# Minibinder variants against a bacterial GCN5 family acetyltransferase

The target was a GCN5 family acetyltransferase from bacteria.

Target sequence: MTGVALPPGFSLEPLQRSHQRRPFDCGQSEVNDWLHTKALQHQDKRLSATRVLIDRDRAIAGFYTLATGQVDFGDLPSDLARKLPRRALPVAILAWLGVSVTCQGQKLGDLLLAQALRDCYDAGQTFAFVAVILDCVDDRARAFYQRWDFAELPGNPYRLFLSSQTLTAMMTSAR

Starting binder sequence: SLEDELEAEEGYLNMQLYKAKKQLEKDIKKARKEGKSKKEIREMREKFQREMDEEMAKFQKDKAEKLAAEAAQ

In silico complex, binder last:
Amino acid sequence: MTGVALPPGFSLEPLQRSHQRRPFDCGQSEVNDWLHTKALQHQDKRLSATRVLIDRDRAIAGFYTLATGQVDFGDLPSDLARKLPRRALPVAILAWLGVSVTCQGQKLGDLLLAQALRDCYDAGQTFAFVAVILDCVDDRARAFYQRWDFAELPGNPYRLFLSSQTLTAMMTSAR
Amino acid sequence: SLEDELEAEEGYLNMQLYKAKKQLEKDIKKARKEGKSKKEIREMREKFQREMDEEMAKFQKDKAEKLAAEAAQ
């Protein structure tokens, strides 16, 4: 097992108006557009929370966006749903995650995911949810999340989940 | 900040350890099917536990040293 360190001078911060969003390019236009035009507005309205990874020049190297939501009981895999009431169920949503093309290949996506899941885990100590849910923009994204045990929801191979039980196992695995 | 940096790195290490634990359980399941003894399986788990403890201890030591150095400035 080999640890990964953030490059010197990198930091994670809550998204602020002063951050330079427009130059960000992760190679996916939908993800770029979110950060460029929507993330700050949604954050100001308390619809989501975005954290940015800033390099030593204050450029955005990556980001993720978290929100809350619900899924219907019938949308969950049967083995998870069997344990749960038949109603709309609370979830955490990993709405967006992107890494600048100039910073890819350095495991920064893995570090951002780790922090996003830590944030979900910590929030889950106060605001309960049954799973973390995300939608993949393509097969590459799906493969990335599946390496970290996200699984497909029934009937939608691009909508993935991580149960709160698995999240806990991940975030406390060093015990 | 240094604290935010270390938090992200610790989270990544935890996720890697989780994956390694899952791989260990697959390896143990295979070893049982191949007829390995209870002693051999226990040794697999103990070796894994020592390696995991060493990785976390190394990380916590490096973390403590970095935080102490920052506080001294």
């Amino acid at each position: 097992m080999t640890g990964v360190a953030l490059p010197p001078g990198f930091s994670l911060e809550p998204l602020q108006r002063s951050h330079q969003r427009r130059p960000f390019d992760c190679g996916q236009s939908e993800v770029n557009d979110w950060l460029h035009t929507k993330a700050l507005q949604h954050q100001d309205k308390r619809l989501s929370a975005t954290r940015v990874l800033i390099d030593r020049d204050r450029a955005i190297a990556g980001f993720y966006t978290l929100a809350t939501g619900q899924v219907d009981f019938g949308d969950l895999p049967s083995d998870l749903a069997r344990k749960l009431p038949r109603r709309a169920l609370p979830v955490a949503i990993l709405a967006w995650l992107g890494v600048s093309v100039t910073c890819q290949g350095q495991k920064l996506g893995d570090l951002l995911l780790a922090q996003a899941l830590r944030d979900c885990y910590d929030a889950g100590q106060t605001f309960a949810f049954v799973a973390v849910i995300l939608d993949c923009v393509d097969d590459r994204a799906r493969a990335f999340y599946q390496r970290w045990d996200f699984a497909e929801l029934p009937g939608n191979p691009y909508r993935l989940f991580l149960s709160s039980q698995t999240l806990t196992a991940m975030m406390t695995s060093a015990r | 900040s240094l604290e935010d940096e270390l938090e992200a790195e610790e989270g990544y290490l935890n996720m890697q350890l989780y994956k390694a634990k899952k791989q260990l359980e697959k390896d143990i399941k295979k070893a049982r099917k191949e007829g390995k003894s209870k002693k051999e399986i226990r040794e697999m788990r103990e070796k894994f536990q020592r390696e995991m403890d060493e990785e976390m201890a190394k990380f916590q030591k490096d973390k403590a040293e970095k935080l102490a150095a920052e506080a001294a400035q």

All structures and effects on binding described here were computed, not measured.

## 1. Glu9 to Ile

Mutating binder Glu9 to Ile, in the first helix, left the ranking about the same. The glutamate had rested against target Val4 and Ala5 and hydrogen-bonded to the Leu6 backbone. Isoleucine kept only the Ala5 contact, suggesting that the others were dispensable. The starting design remained the running best.

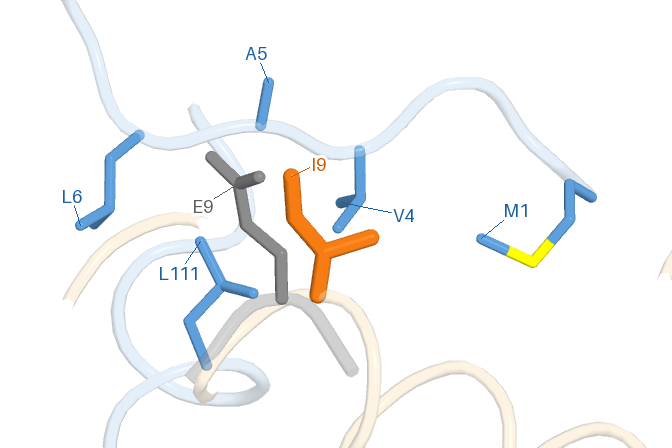
Binder Glu9 (gray) to Ile (orange), with target Met1, Val4, Ala5, Leu6 and Leu111 in blue. In every panel, a dashed line is a polar contact in that particular model; only those that persist from model to model count as bonds in the text.

## 2. Lys22 to Asn

Binder Lys22 to Asn was computed to be roughly neutral and was not kept. Both side chains only grazed target Asp149 from the first helix, so the interface hardly changed.

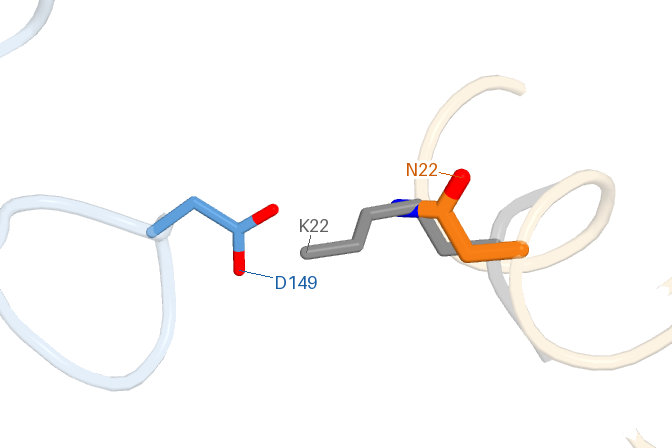
Binder Lys22 to Asn, beside target Asp149.

## 3. Tyr18 to Val

The calculation disfavored binder Tyr18 to Val, and tyrosine stayed. Its ring had reached from the first helix to target Asp149, Thr166, Ala169 and Met170, with a hydrogen bond to Asp149. The mutant could not be placed reliably on the target, so its contacts were unknown. Valine was plausibly too short to cover this patch.

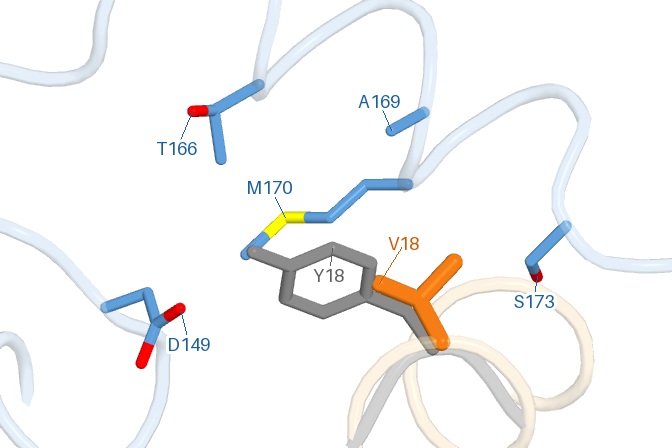
Binder Tyr18 to Val, overlaid on the earlier design's pose, with target Asp149, Thr166, Ala169 and Met170.

## 4. Gln16 to Thr

With binder Gln16 changed to Thr, the mutant ranked higher and became the running best. This first-helix position traded a hydrogen bond to the backbone of target Thr2 for contact with target Trp148. Threonine's methyl group may have gained more beside an aromatic ring than flexible glutamine did from bonding to the target's N-terminal loop.

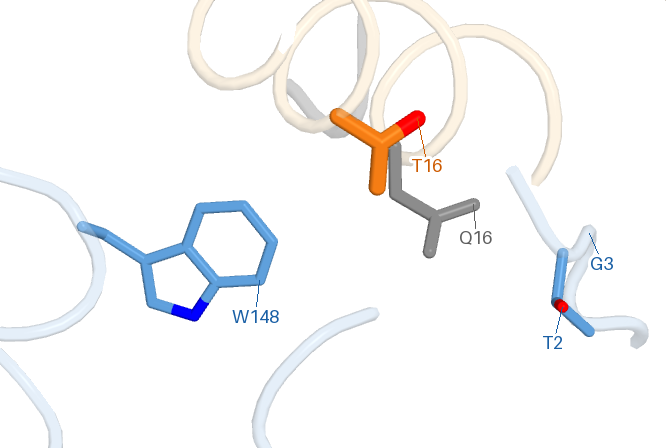
Binder Gln16 to Thr, near target Thr2, Gly3 and Trp148.

## 5. Met52 to Leu

Binder Met52 to Leu, in the second helix, made no appreciable difference to the ranking and was dropped. Methionine had only brushed target Met1, and leucine found no consistent partner, so there was apparently little to lose.

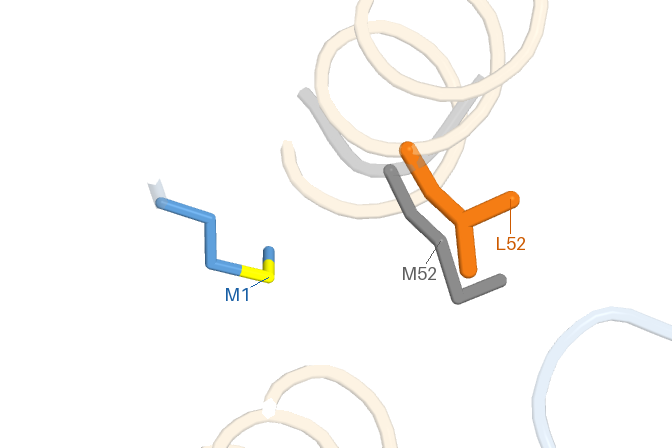
Binder Met52 to Leu, with target Met1.

## 6. Tyr18 to Trp

Binder Tyr18 to Trp ranked lower than the running best and was discarded. Tyrosine had lain against target Thr166, Ala169 and Met170, with its backbone hydrogen-bonded to Ser173. As with valine, the modelled placement of the mutant was uncertain. Since a smaller and a larger residue both lost ground, the site probably suited tyrosine's particular shape.

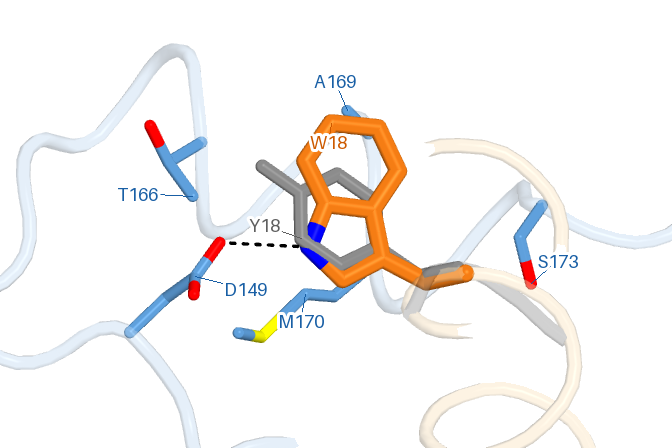
Binder Tyr18 to Trp, with target Asp149, Thr166, Ala169, Met170 and Ser173.

## 7. Leu17 to Val

Changing binder Leu17 to Val was computed to be favorable, and the mutation joined Thr16 in the running best. Valine retained this first-helix position's contacts with target Met1 and Ala174 and added Ser173. Binder Leu13 also met target Ala174, and binder Met52 settled against target Met1. The shorter side chain may have let both ends of the target chain draw closer to the binder.

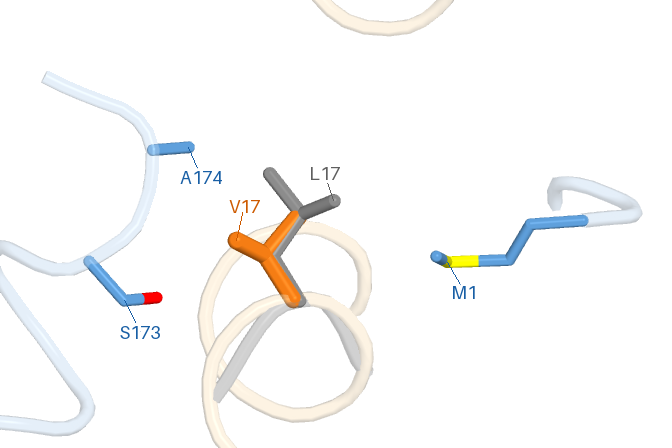
Binder Leu17 to Val, near target Met1, Ser173 and Ala174.

## 8. Asp4 to Glu

The mutant carrying binder Asp4 to Glu ranked about level with the running best, which was retained. Either acid formed a salt bridge from the start of the first helix to Arg51 on a target strand, so the extra length seemed immaterial.

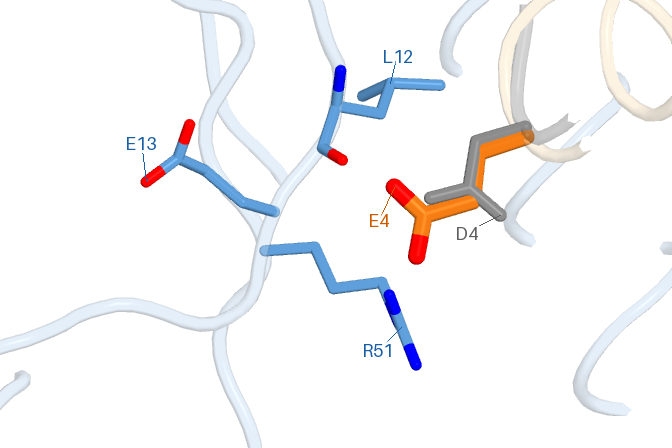
Binder Asp4 to Glu, with target Leu12, Glu13 and Arg51.

## 9. Ala8 to Met

Binder Ala8 to Met was favored by the calculation and carried forward. Alanine had offered only a backbone hydrogen bond to target Gln115. Methionine extended from the first helix to target Leu6, Leu53, Leu111 and Gln115, probably filling a hydrophobic hollow that alanine left open. Nearby, binder Ser1 gained hydrogen bonds to target Phe10 and Ser11, as did binder Asp4 to the backbone of target Leu12.

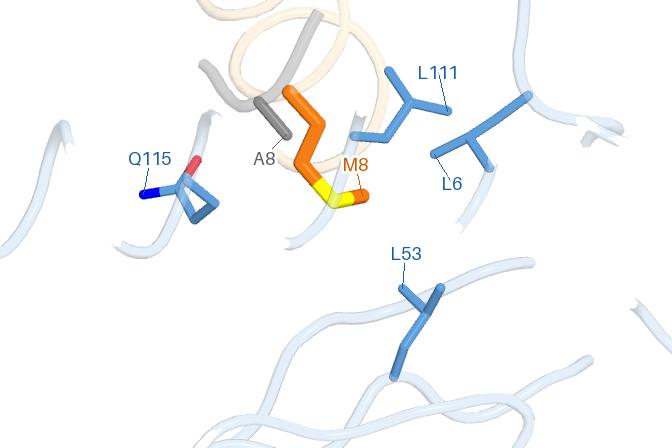
Binder Ala8 to Met, among target Leu6, Leu53, Leu111 and Gln115.

## 10. Met15 to His

Replacing binder Met15 with His gave a mutant that ranked far lower, so methionine stayed. From the middle of the first helix, it had contacted target Leu113, Ala114, Trp148, Met170 and Met171. Histidine reached only Trp148 and Met170, while binder Tyr12 lost target Leu111 and binder Thr16 lost target Trp148. A rigid, polar ring likely fitted this nonpolar pocket poorly and unsettled its neighbors.

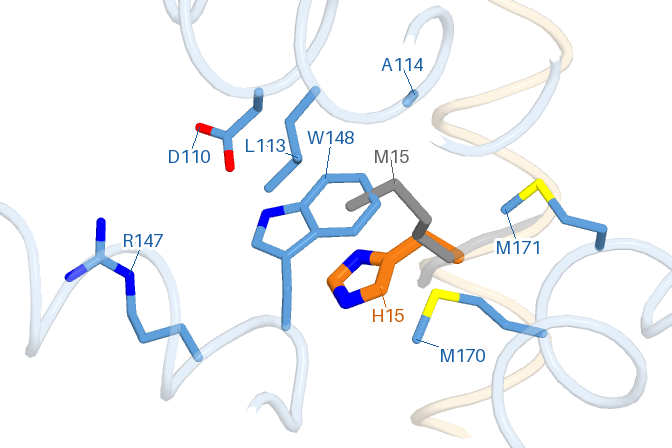
Binder Met15 to His, among target Leu113, Ala114, Trp148, Met170 and Met171.

## 11. Asn14 to Asp

Binder Asn14 to Asp was computed to be unfavorable and was not kept. The first-helix asparagine had touched target Met171 and hydrogen-bonded with Ser173 and Ala174. Aspartate kept the Met171 and Ala174 contacts and gained a salt bridge to target Arg118, but lost the bonds to Ser173. The cost of placing a charge beside methionine and backbone carbonyls may have outweighed the new ion pair.

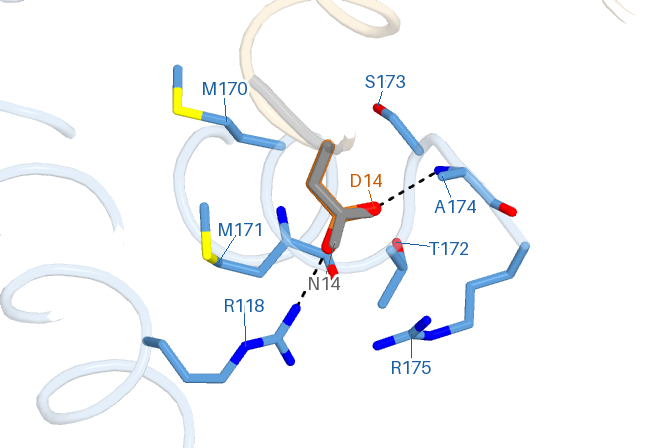
Binder Asn14 to Asp, with target Arg118, Met171, Ser173 and Ala174.

## 12. Met8 to Gln

The calculation strongly disfavored binder Met8 to Gln, leaving the running best unchanged. Glutamine still touched target Leu6 but lost Leu53, Leu111 and Gln115, and the hydrogen bonds that had arrived with Met8 disappeared. The two side chains are similar in length, so methionine's hydrophobicity was the likely source of its advantage.

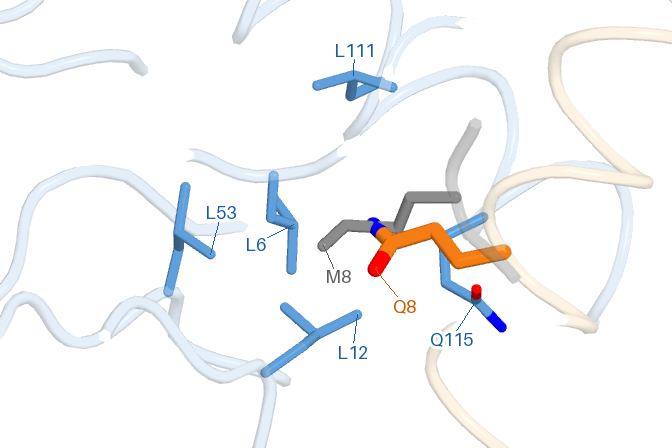
Binder Met8 to Gln, among target Leu6, Leu12, Leu53, Leu111 and Gln115.

## 13. Glu5 to Gln

Binder Glu5 to Gln was neither favored nor disfavored, and glutamate was retained. Early in the first helix, glutamine preserved the contact with target Leu6 and the hydrogen bond to the Phe10 backbone, neither of which requires a charge. The hydrogen bonds from binder Ser1 and Asp4 vanished again, this time without penalty, suggesting that they contributed little.

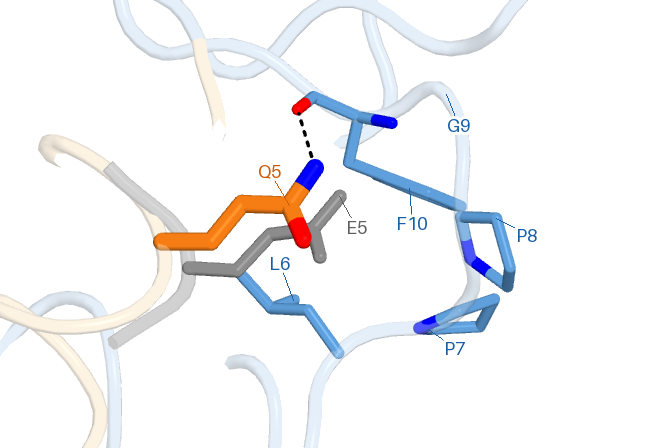
Binder Glu5 to Gln, beside target Leu6, Pro7, Pro8, Gly9 and Phe10.

## 14. Gly11 to Ala

Binder Gly11 to Ala ranked higher and entered the running best. Glycine had scarcely reached target Ala114 and Met171, whereas alanine sat against Ala114 and Arg118 on a target helix. Binder Glu7 also gained contact with target Arg118. The methyl group probably filled a small gap, and alanine's greater helix propensity may have steadied the binder's first helix.

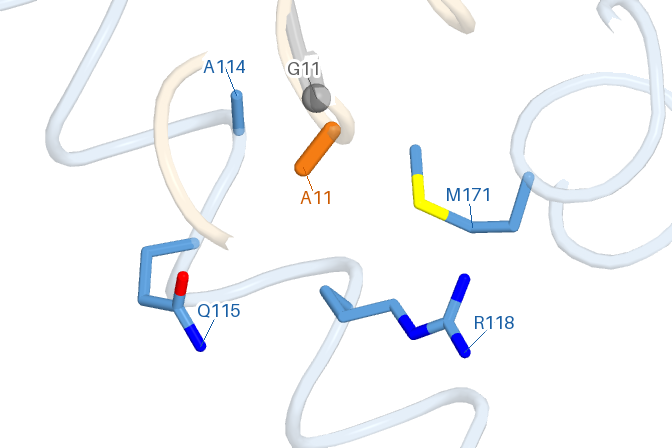
Binder Gly11 to Ala, facing target Ala114, Gln115, Arg118 and Met171.

## 15. Asn14 to Leu

The calculation favored binder Asn14 to Leu, and the mutation was kept. Leucine gave up asparagine's side-chain hydrogen bonds but lay against target Met171 and Ala174, while its backbone still bonded to target Ser173. Together with the aspartate result, this suggested that the site valued nonpolar contact over hydrogen bonds and tolerated negative charge poorly.

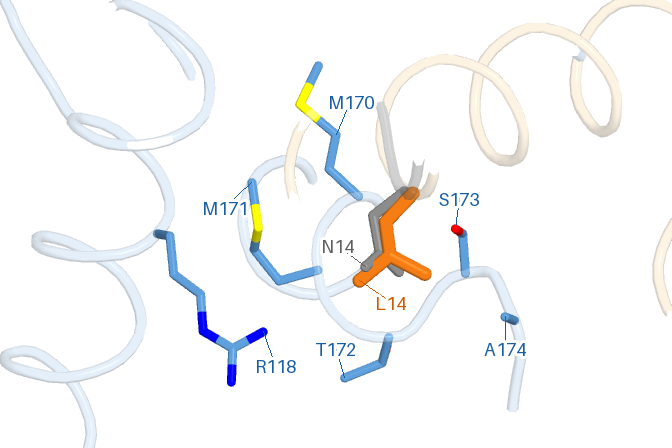
Binder Asn14 to Leu, with target Arg118, Met171, Ser173 and Ala174.

## The best design

The best design overall combined binder Ala8 to Met, Gly11 to Ala, Asn14 to Leu, Gln16 to Thr and Leu17 to Val. It ranked far higher than the start, and its interface was predicted with confidence.

Final binder sequence: SLEDELEMEEAYLLMTVYKAKKQLEKDIKKARKEGKSKKEIREMREKFQREMDEEMAKFQKDKAEKLAAEAAQ

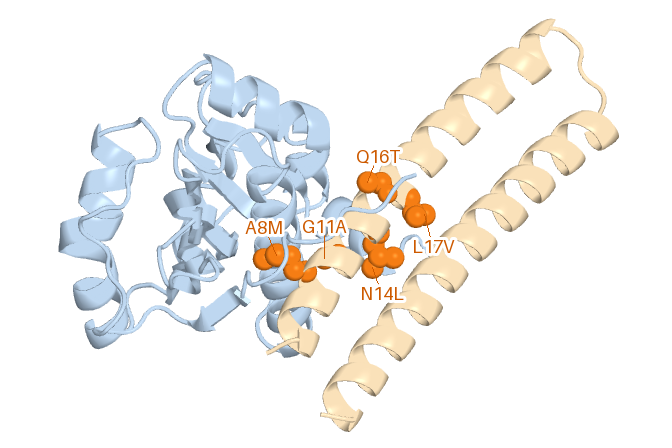
The final complex, with the target pale blue, the binder pale orange and the side chains that differ from the start as orange spheres.

## What the predictions favored

The binder's first helix carried most of the modelled interface. The predictions favored Met8 among the target's leucines, Met15 in the pocket lined by target Ala114, Trp148 and Met171, and Tyr18 across target Thr166, Ala169 and Met170. Around these anchors, they preferred close nonpolar contact: a small alanine at binder position 11, leucine at 14, and compact, branched threonine and valine at 16 and 17.

The substitutions tried at binder positions 4, 5, 9, 22 and 52 mattered little. For predicted binding, the changes to avoid were polar replacements for Met8 or Met15, valine or tryptophan in place of Tyr18, and a negative charge at position 14, even one that formed a salt bridge.